# Substitutions in a minibinder designed against a MarR family regulator

The target was a MarR family DNA-binding transcriptional regulator from Eubacteriales.

Target sequence: MNRYLGIYRRCELYYIREELEKYGLLSLEGRLLPLIKDKCMSQEELGYMMNLDKGRIARAVSLLEEKGLLCRQVNEKNRRQKLLSLSEAGVEMVKNIEEIYRKWDNICYTGFTAEEQALYQDFIKRMAENAAEYRRKNGGCLNG

Starting minibinder: QESEEELFEELAKFVKDLKEEAESRFDKFEKKFKKYMKKLKKDSKGDGDDSDSEIKKALKKYFKLLYKHEKVMDLLDELLFILEFQ

Predicted starting complex, target first:
């Protein structure tokens, strides 16, 4: 593991948690809420996206619903499925969360040119694509 | 002799076990709470004011407990992250 990536991730974790706390949000809540776009989304989709068990997702959703930040409805096409959407307060909270991430990015990109930022983003995207391709090829077919 | 790496691995295992136990116990509590709420709602159909207040009080207590449980789970996840990266 790249030790500098570890340092970046730990510092990010602390910064984001501290900023979210100012809004009364837990870390998981702050990661979940922005994933719920203006469109309806299922809890199952969130579970897959977050790689978290159903219990953790359901409880975080319940807390967010209690705070009035999201709503859930039965999917009329699949009545066993609940669909999630942001409330008006939820849309505003997502803007606050996105501002927290933008401020963190500004701190981390101190001294970077716009060209350097674009290159870094491209390199990370390409690394992620290569890693995902490896998993796809080896996760279903190869013995380690 | 036991290395620092082995000690951190043992602690991470312990934290994972704590998370699993806490989840299991909270799941059992939630099942009991759901049954209690269903009974409370059925009993309230003939008596609006006091019954609605009781339901609201029960829900308020539940969400306080849920918040505390999830806060602990967040902190345990953070600890696991730290242990796995140093």
């Amino acid at each position: 593991m790249n030790r500098y990536l570890g340092i970046y991730r730990r510092c990010e974790l602390y910064y984001i948690r501290e900023e979210l706390e100012k809004y009364g949000l837990l870390s998981l809540e702050g990661r979940l809420l922005p994933l719920i776009k203006d469109k309806c989304m299922s809890q199952e989709e969130l579970g897959y996206m977050m790689n978290l068990d159903k219990g953790r997702i359901a409880r975080a959703v319940s807390l967010l619903e209690e705070k009035g930040l999201l709503c859930r409805q039965v999917n009329e096409k699949n009545r066993r499925q609940k669909l999630l959407s942001l409330s008006e307060a939820g849309v505003e909270m997502v803007k606050n969360i996105e501002e927290i991430y933008r401020k963190w990015d500004n701190i981390c990109y101190t001294g970077f040119t716009a060209e350097e930022q674009a290159l870094y983003q491209d390199f990370i995207k390409r690394m992620a694509e290569n890693a995902a391709e490896y998993r796809r090829k080896n996760g279903g077919c190869l013995n380690g | 002799q036991e290395s620092e790496e082995e000690l951190f691995e043992e602690l991470a295992k312990f934290v994972k076990d704590l998370k699993e136990e806490a989840e299991s116990r909270f799941d059992k509590f939630e099942k009991k709470f759901k049954k209690y709420m269903k009974k409370l709602k059925k009993d309230s159909k003939g008596d609006g004011d006091d019954s609605d207040s009781e339901i609201k009080k029960a829900l308020k207590k539940y969400f306080k407990l849920l918040y505390k449980h999830e806060k602990v789970m967040d902190l345990l996840d953070e600890l696991l992250f730290i242990l796995e990266f140093q």

All structures and effects on binding were computed, and none was measured.

## F81E

In the starting design, which served as the first reference, binder Phe81 lay against target Arg9, Arg10 and Leu13. Replacing it with glutamate left predicted affinity about the same, and the substitution was not retained. Glu81 formed a salt bridge with Arg9 and still touched Leu13, so charge pairing may have compensated for the lost ring.

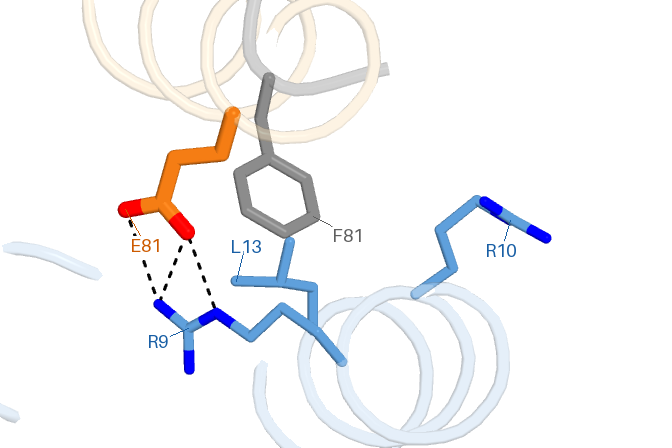
F81E near target Arg9, Arg10 and Leu13, with the old side chain in gray, the new one in orange and target residues in blue. Throughout, dashed lines are the polar contacts of just the one model drawn; the text follows the consensus of the predictions, so the two can differ.

## L66W, H69Q and E70Q

Binder Leu66 and Glu70 both contacted target Arg59 and Leu63, and Glu70 formed salt bridges with Arg56 and Arg59. Binder His69 only grazed Arg59. The calculation strongly disfavored this mutant, and it was discarded. No reliable binding mode emerged. The bulky tryptophan may have crowded the interface, but its effect could not be separated from those of the glutamines.

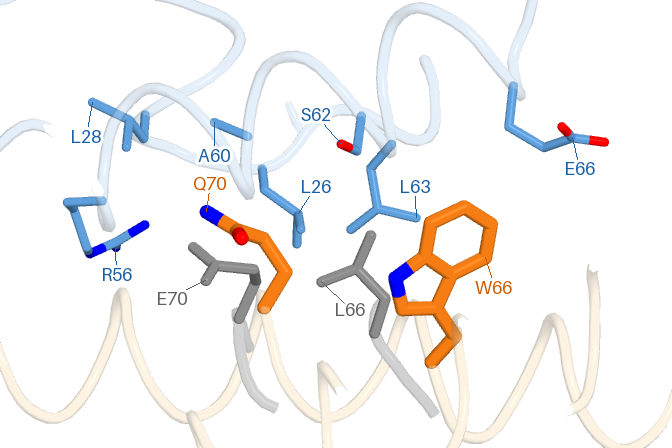
L66W and E70Q near target Arg56, Ala60, Ser62 and Leu63.

## E30Q, K71E and E78R

Binder Glu30 paired with target Arg59, and binder Lys71 rested on Leu26. Binder Glu78 touched target Tyr14 and formed a salt bridge with Arg17. Predicted affinity was lower, so the reference stood. Gln30 and Glu71 stayed beside the same partners, but the salt bridges from positions 30 and 78 disappeared, as did one between binder Asp74 and target Arg56. Arg78 also placed a positive charge beside Arg17, suggesting a poorer electrostatic match overall.

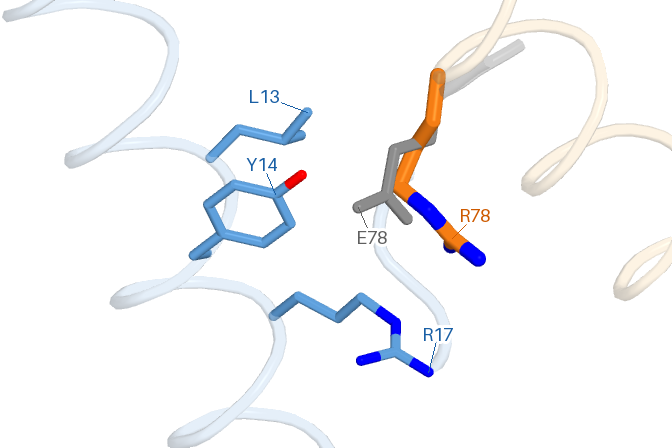
E78R near target Leu13, Tyr14 and Arg17.

## F63L and E78R

Here the reversal of the binder's Glu78, the partner of target Arg17, accompanied a substitution at Phe63, whose ring lay against target Ser62 and Glu66. The pair was disfavored by the calculation and dropped. Binder Leu63 reached only Glu66, and Arg78 again faced Arg17. Reduced packing, charge repulsion or both could have been responsible.

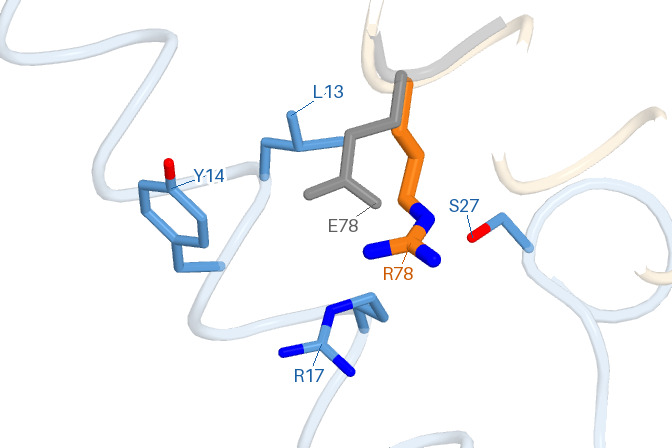
E78R near target Leu13, Tyr14, Arg17 and Ser27.

## F63Y

Binder Phe63, next to target Ser62 and Glu66, was changed to tyrosine. Predicted affinity was essentially unchanged, and phenylalanine was kept. Tyr63 touched the same residues, suggesting that the ring did the work and the hydroxyl added little.

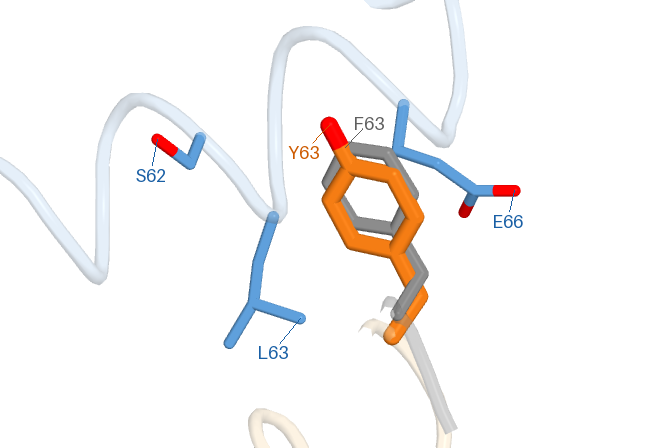
F63Y near target Ser62, Leu63 and Glu66.

## D52L

Asp52, in the binder's second helix, had no persistent contact with the target. The calculation favored leucine here, and this mutant became the reference. Leu52 made no steady contact either, although binder Phe85 now reached target Leu5 and Gly6, while Phe81 left Arg10. Leucine forms helices more readily than aspartate and may have stabilized the binder, but the contacts did not establish a cause.

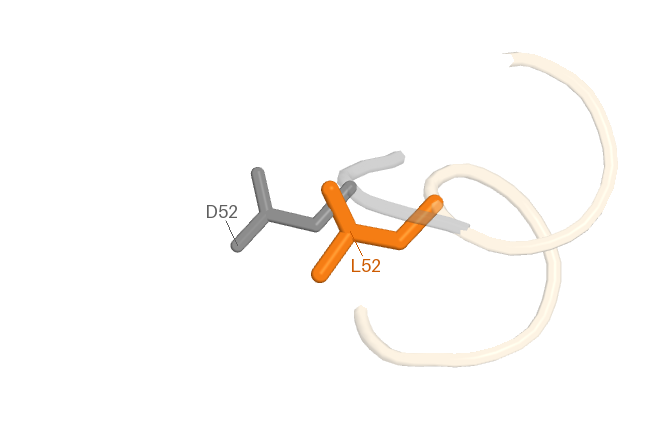
D52L, with no target residue close enough to be drawn.

## E30S, E78R and F81L

Binder Glu30 and Glu78 formed salt bridges with target Arg59 and Arg17, respectively, and Phe81 covered Arg9 and Leu13. With all three replaced, predicted affinity was lower, and the mutant was set aside. Leu81 preserved the ring's contacts, but Ser30 lost hold of the target and Arg78 sat near the like-charged Arg17. Binder Asp74 also lost its salt bridge to Arg56 and its hydrogen bond to the Leu28 backbone. Weaker polar interactions were the likely cause.

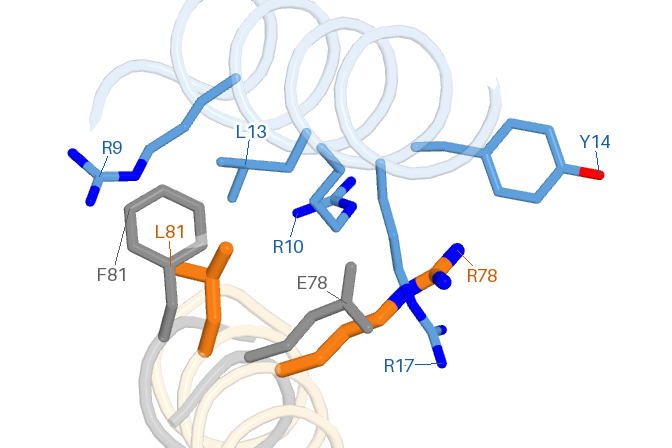
E78R and F81L near target Arg9, Leu13, Tyr14 and Arg17.

## Y36R

Tyr36, in the binder's first helix, made no lasting target contact. The calculation was largely indifferent to arginine here, and the reference was kept. Arg36 also stayed clear of the target, which probably explained the tolerance.

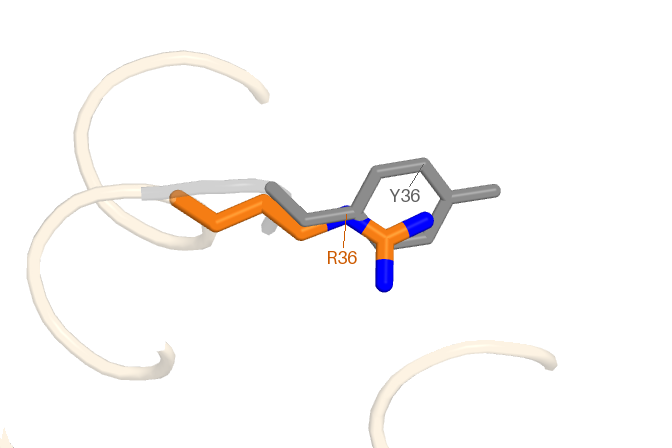
Y36R, with no target residue within drawing range.

## V15T

Binder Val15, also in the first helix, had no steady partner on the target. Threonine gave a lower predicted affinity and was not adopted. Thr15 remained off the interface, and the contacts did not explain the result. Exchanging a methyl group for a hydroxyl may have disturbed the binder's own packing.

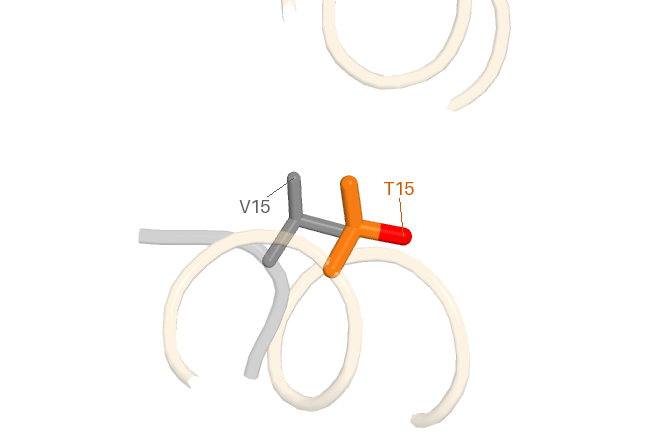
V15T, with no target residue near enough to be shown.

## L7I, D49P and Y67E

Binder Leu7 and Asp49 lay outside the interface, whereas Tyr67 leaned on target Leu26. Predicted affinity stayed about level, and the mutant was not taken forward. Ile7 and Pro49 gained no contacts. Glu67 gave up Leu26 and formed a salt bridge with the target's Lys67, possibly an even exchange.

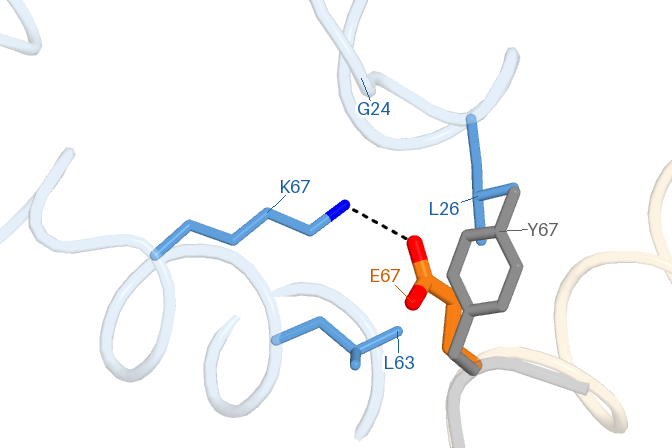
Y67E near target Gly24, Leu26, Leu63 and Lys67.

## D49P, E70L and M73L

Binder Glu70 paired with target Arg56 while lying against Arg59 and Leu63. Binder Met73 touched Arg56, and Asp49 was away from the target. This mutant had a higher predicted affinity and became the reference. Leu70 fitted among target Leu26, Arg59, Ala60 and Leu63, Leu73 kept the Arg56 contact, and Pro49 remained off the interface. This largely nonpolar patch plausibly suited leucine better than a carboxylate, even at the cost of a salt bridge, although no substitution was tested alone.

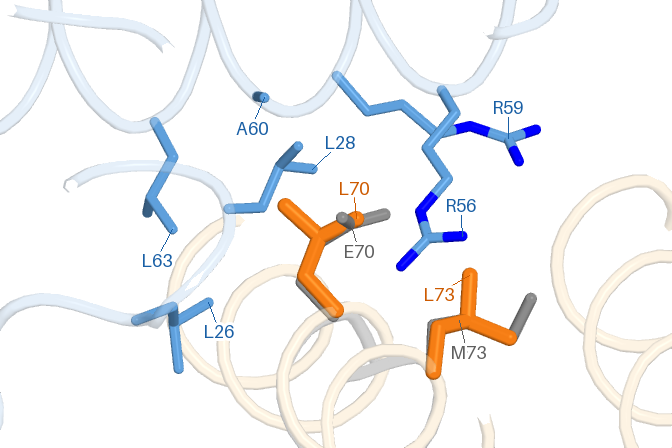
E70L and M73L near target Leu26, Arg56, Arg59, Ala60 and Leu63.

## Y67E and F81E

Binder Tyr67 now touched target Leu26 and Leu63, while Phe81 lay against Arg9 and Leu13. Replacing both with glutamate was favored by the calculation, giving a new reference. Glu67 kept both leucine contacts and paired with target Lys67, and Glu81 paired with Arg9. Binder Glu78 also gained a hydrogen bond to target Ser27. Each substitution had appeared earlier in a mutant with little predicted effect, so the benefit may have depended on their combination or on the intervening changes.

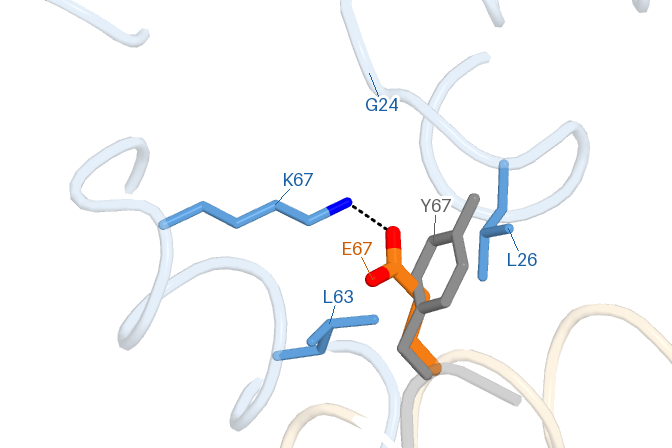
Y67E near target Gly24, Leu26, Leu63 and Lys67.

## K16R and F85T

Binder Lys16 had no regular target contact, and Phe85, near the binder's C-terminus, rested against target Leu5, Gly6 and Arg9. Predicted affinity hardly moved, so neither substitution was kept. Arg16 stayed out of contact and Thr85 only brushed Arg10, suggesting that the ring's packing contributed little.

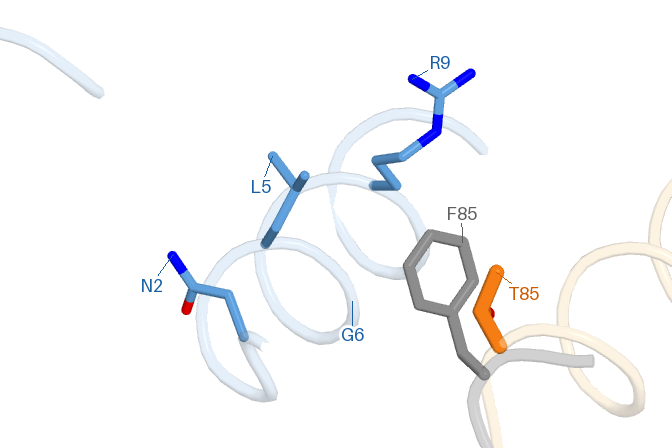
F85T near target Asn2, Leu5, Gly6 and Arg9.

## F85T

This mutant changed only binder Phe85, the neighbor of target Leu5, Gly6 and Arg9. The calculation showed no clear preference, and the reference remained. Thr85 made only a glancing contact with target Met1, supporting the inference that the ring was dispensable.

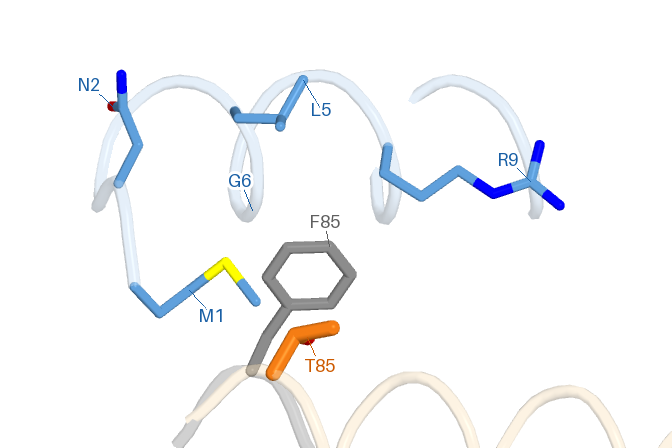
F85T near target Met1, Asn2, Leu5, Gly6 and Arg9.

## D27N, E67K and E81N

Binder Asp27, Glu67 and Glu81 formed salt bridges with target Arg59, Lys67 and Arg9, respectively. Predicted affinity was far lower after their replacement, and the mutant was rejected. It could not be placed on the target with confidence. Neutralizing two acids and reversing the third probably spoiled the match to this basic surface, though the individual contributions were unresolved.

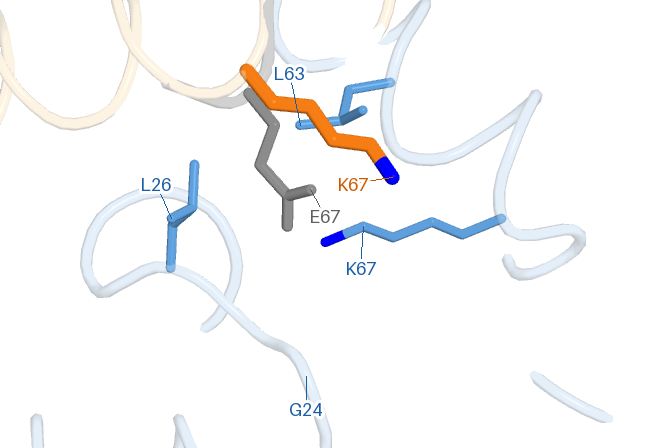
E67K laid onto the reference's pose, near target Gly24, Leu26, Leu63 and Lys67.

## K19M and F85T

Binder Lys19 sat near the similarly charged target Arg56, and Phe85 contacted Leu5, Gly6 and Arg9. This pair was strongly disfavored by the calculation and was not retained. No dependable complex was obtained. Because F85T alone had been neutral, the result pointed to K19M or to the combination. The contacts offered no explanation, since removing a like charge might have been expected to help.

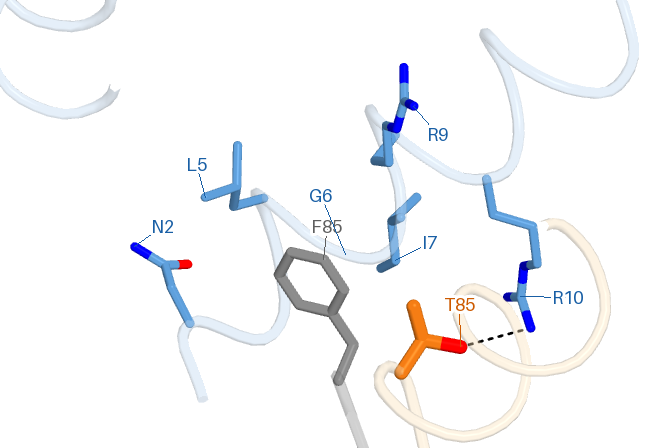
F85T near target Leu5, Gly6, Arg9 and Arg10.

## E30D and F63M

Binder Glu30 paired with target Arg59, and Phe63 spanned target Ser62, Leu63 and Glu66. The mutant's predicted affinity was lower, leaving the reference in place. Asp30 preserved the salt bridge, whereas Met63 touched only Glu66. Loss of the broad aromatic face was a plausible cause, although the shorter acid may also have contributed.

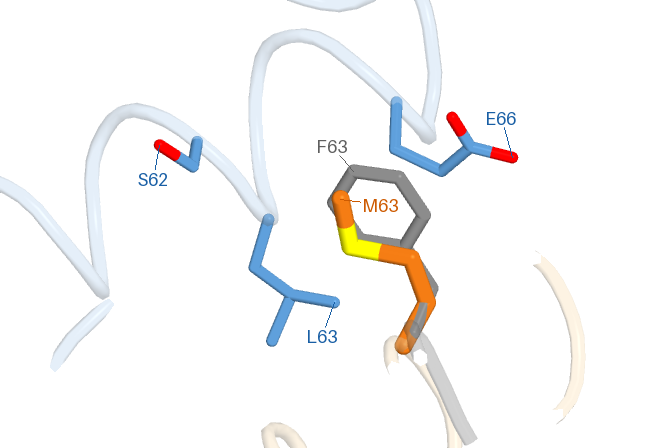
F63M near target Ser62, Leu63 and Glu66.

## Final design and preferences of the target

The best design carried D49P, D52L, Y67E, E70L, M73L and F81E. Its predicted affinity was far higher than that of the starting design, and its interface was modelled with confidence.

Final sequence: QESEEELFEELAKFVKDLKEEAESRFDKFEKKFKKYMKKLKKDSKGDGPDSLSEIKKALKKYFKLLEKHLKVLDLLDELLEILEFQ

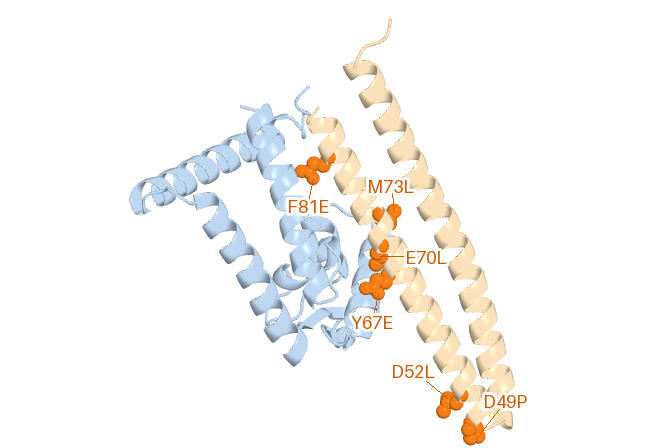
The final complex, with the target in pale blue, the binder in pale orange and side chains that differ from the start as orange spheres.

The predictions favored a nonpolar center surrounded by acids, supplied mostly by the binder's second helix. At the center, binder Leu70 met target Leu26, Ala60 and Leu63, flanked by binder Leu66 and Phe26 against Arg59 and by Leu73 against Arg56. Binder position 63 appeared to need an aromatic ring over target Ser62 and Glu66, with phenylalanine and tyrosine about equal.

Around this center, binder Asp27 and Glu30 paired with target Arg59, Asp74 and Asp77 with Arg56, Glu67 with Lys67, Glu78 with Arg17, and Glu81 with Arg9. Asp74 also formed hydrogen bonds to the backbone of target Ser27 and Leu28. Binder positions 36 and 85 tolerated the changes tried, and leucine was favored at 52 despite lying off the interface.

The calculations argued against placing positive charge at binder positions 67 or 78, neutralizing the acids that face target arginines, putting tryptophan at 66, or removing the ring at 63, although all of these were tested only in combinations. They also favored keeping binder Val15 and probably Lys19, whose importance the contacts did not reveal.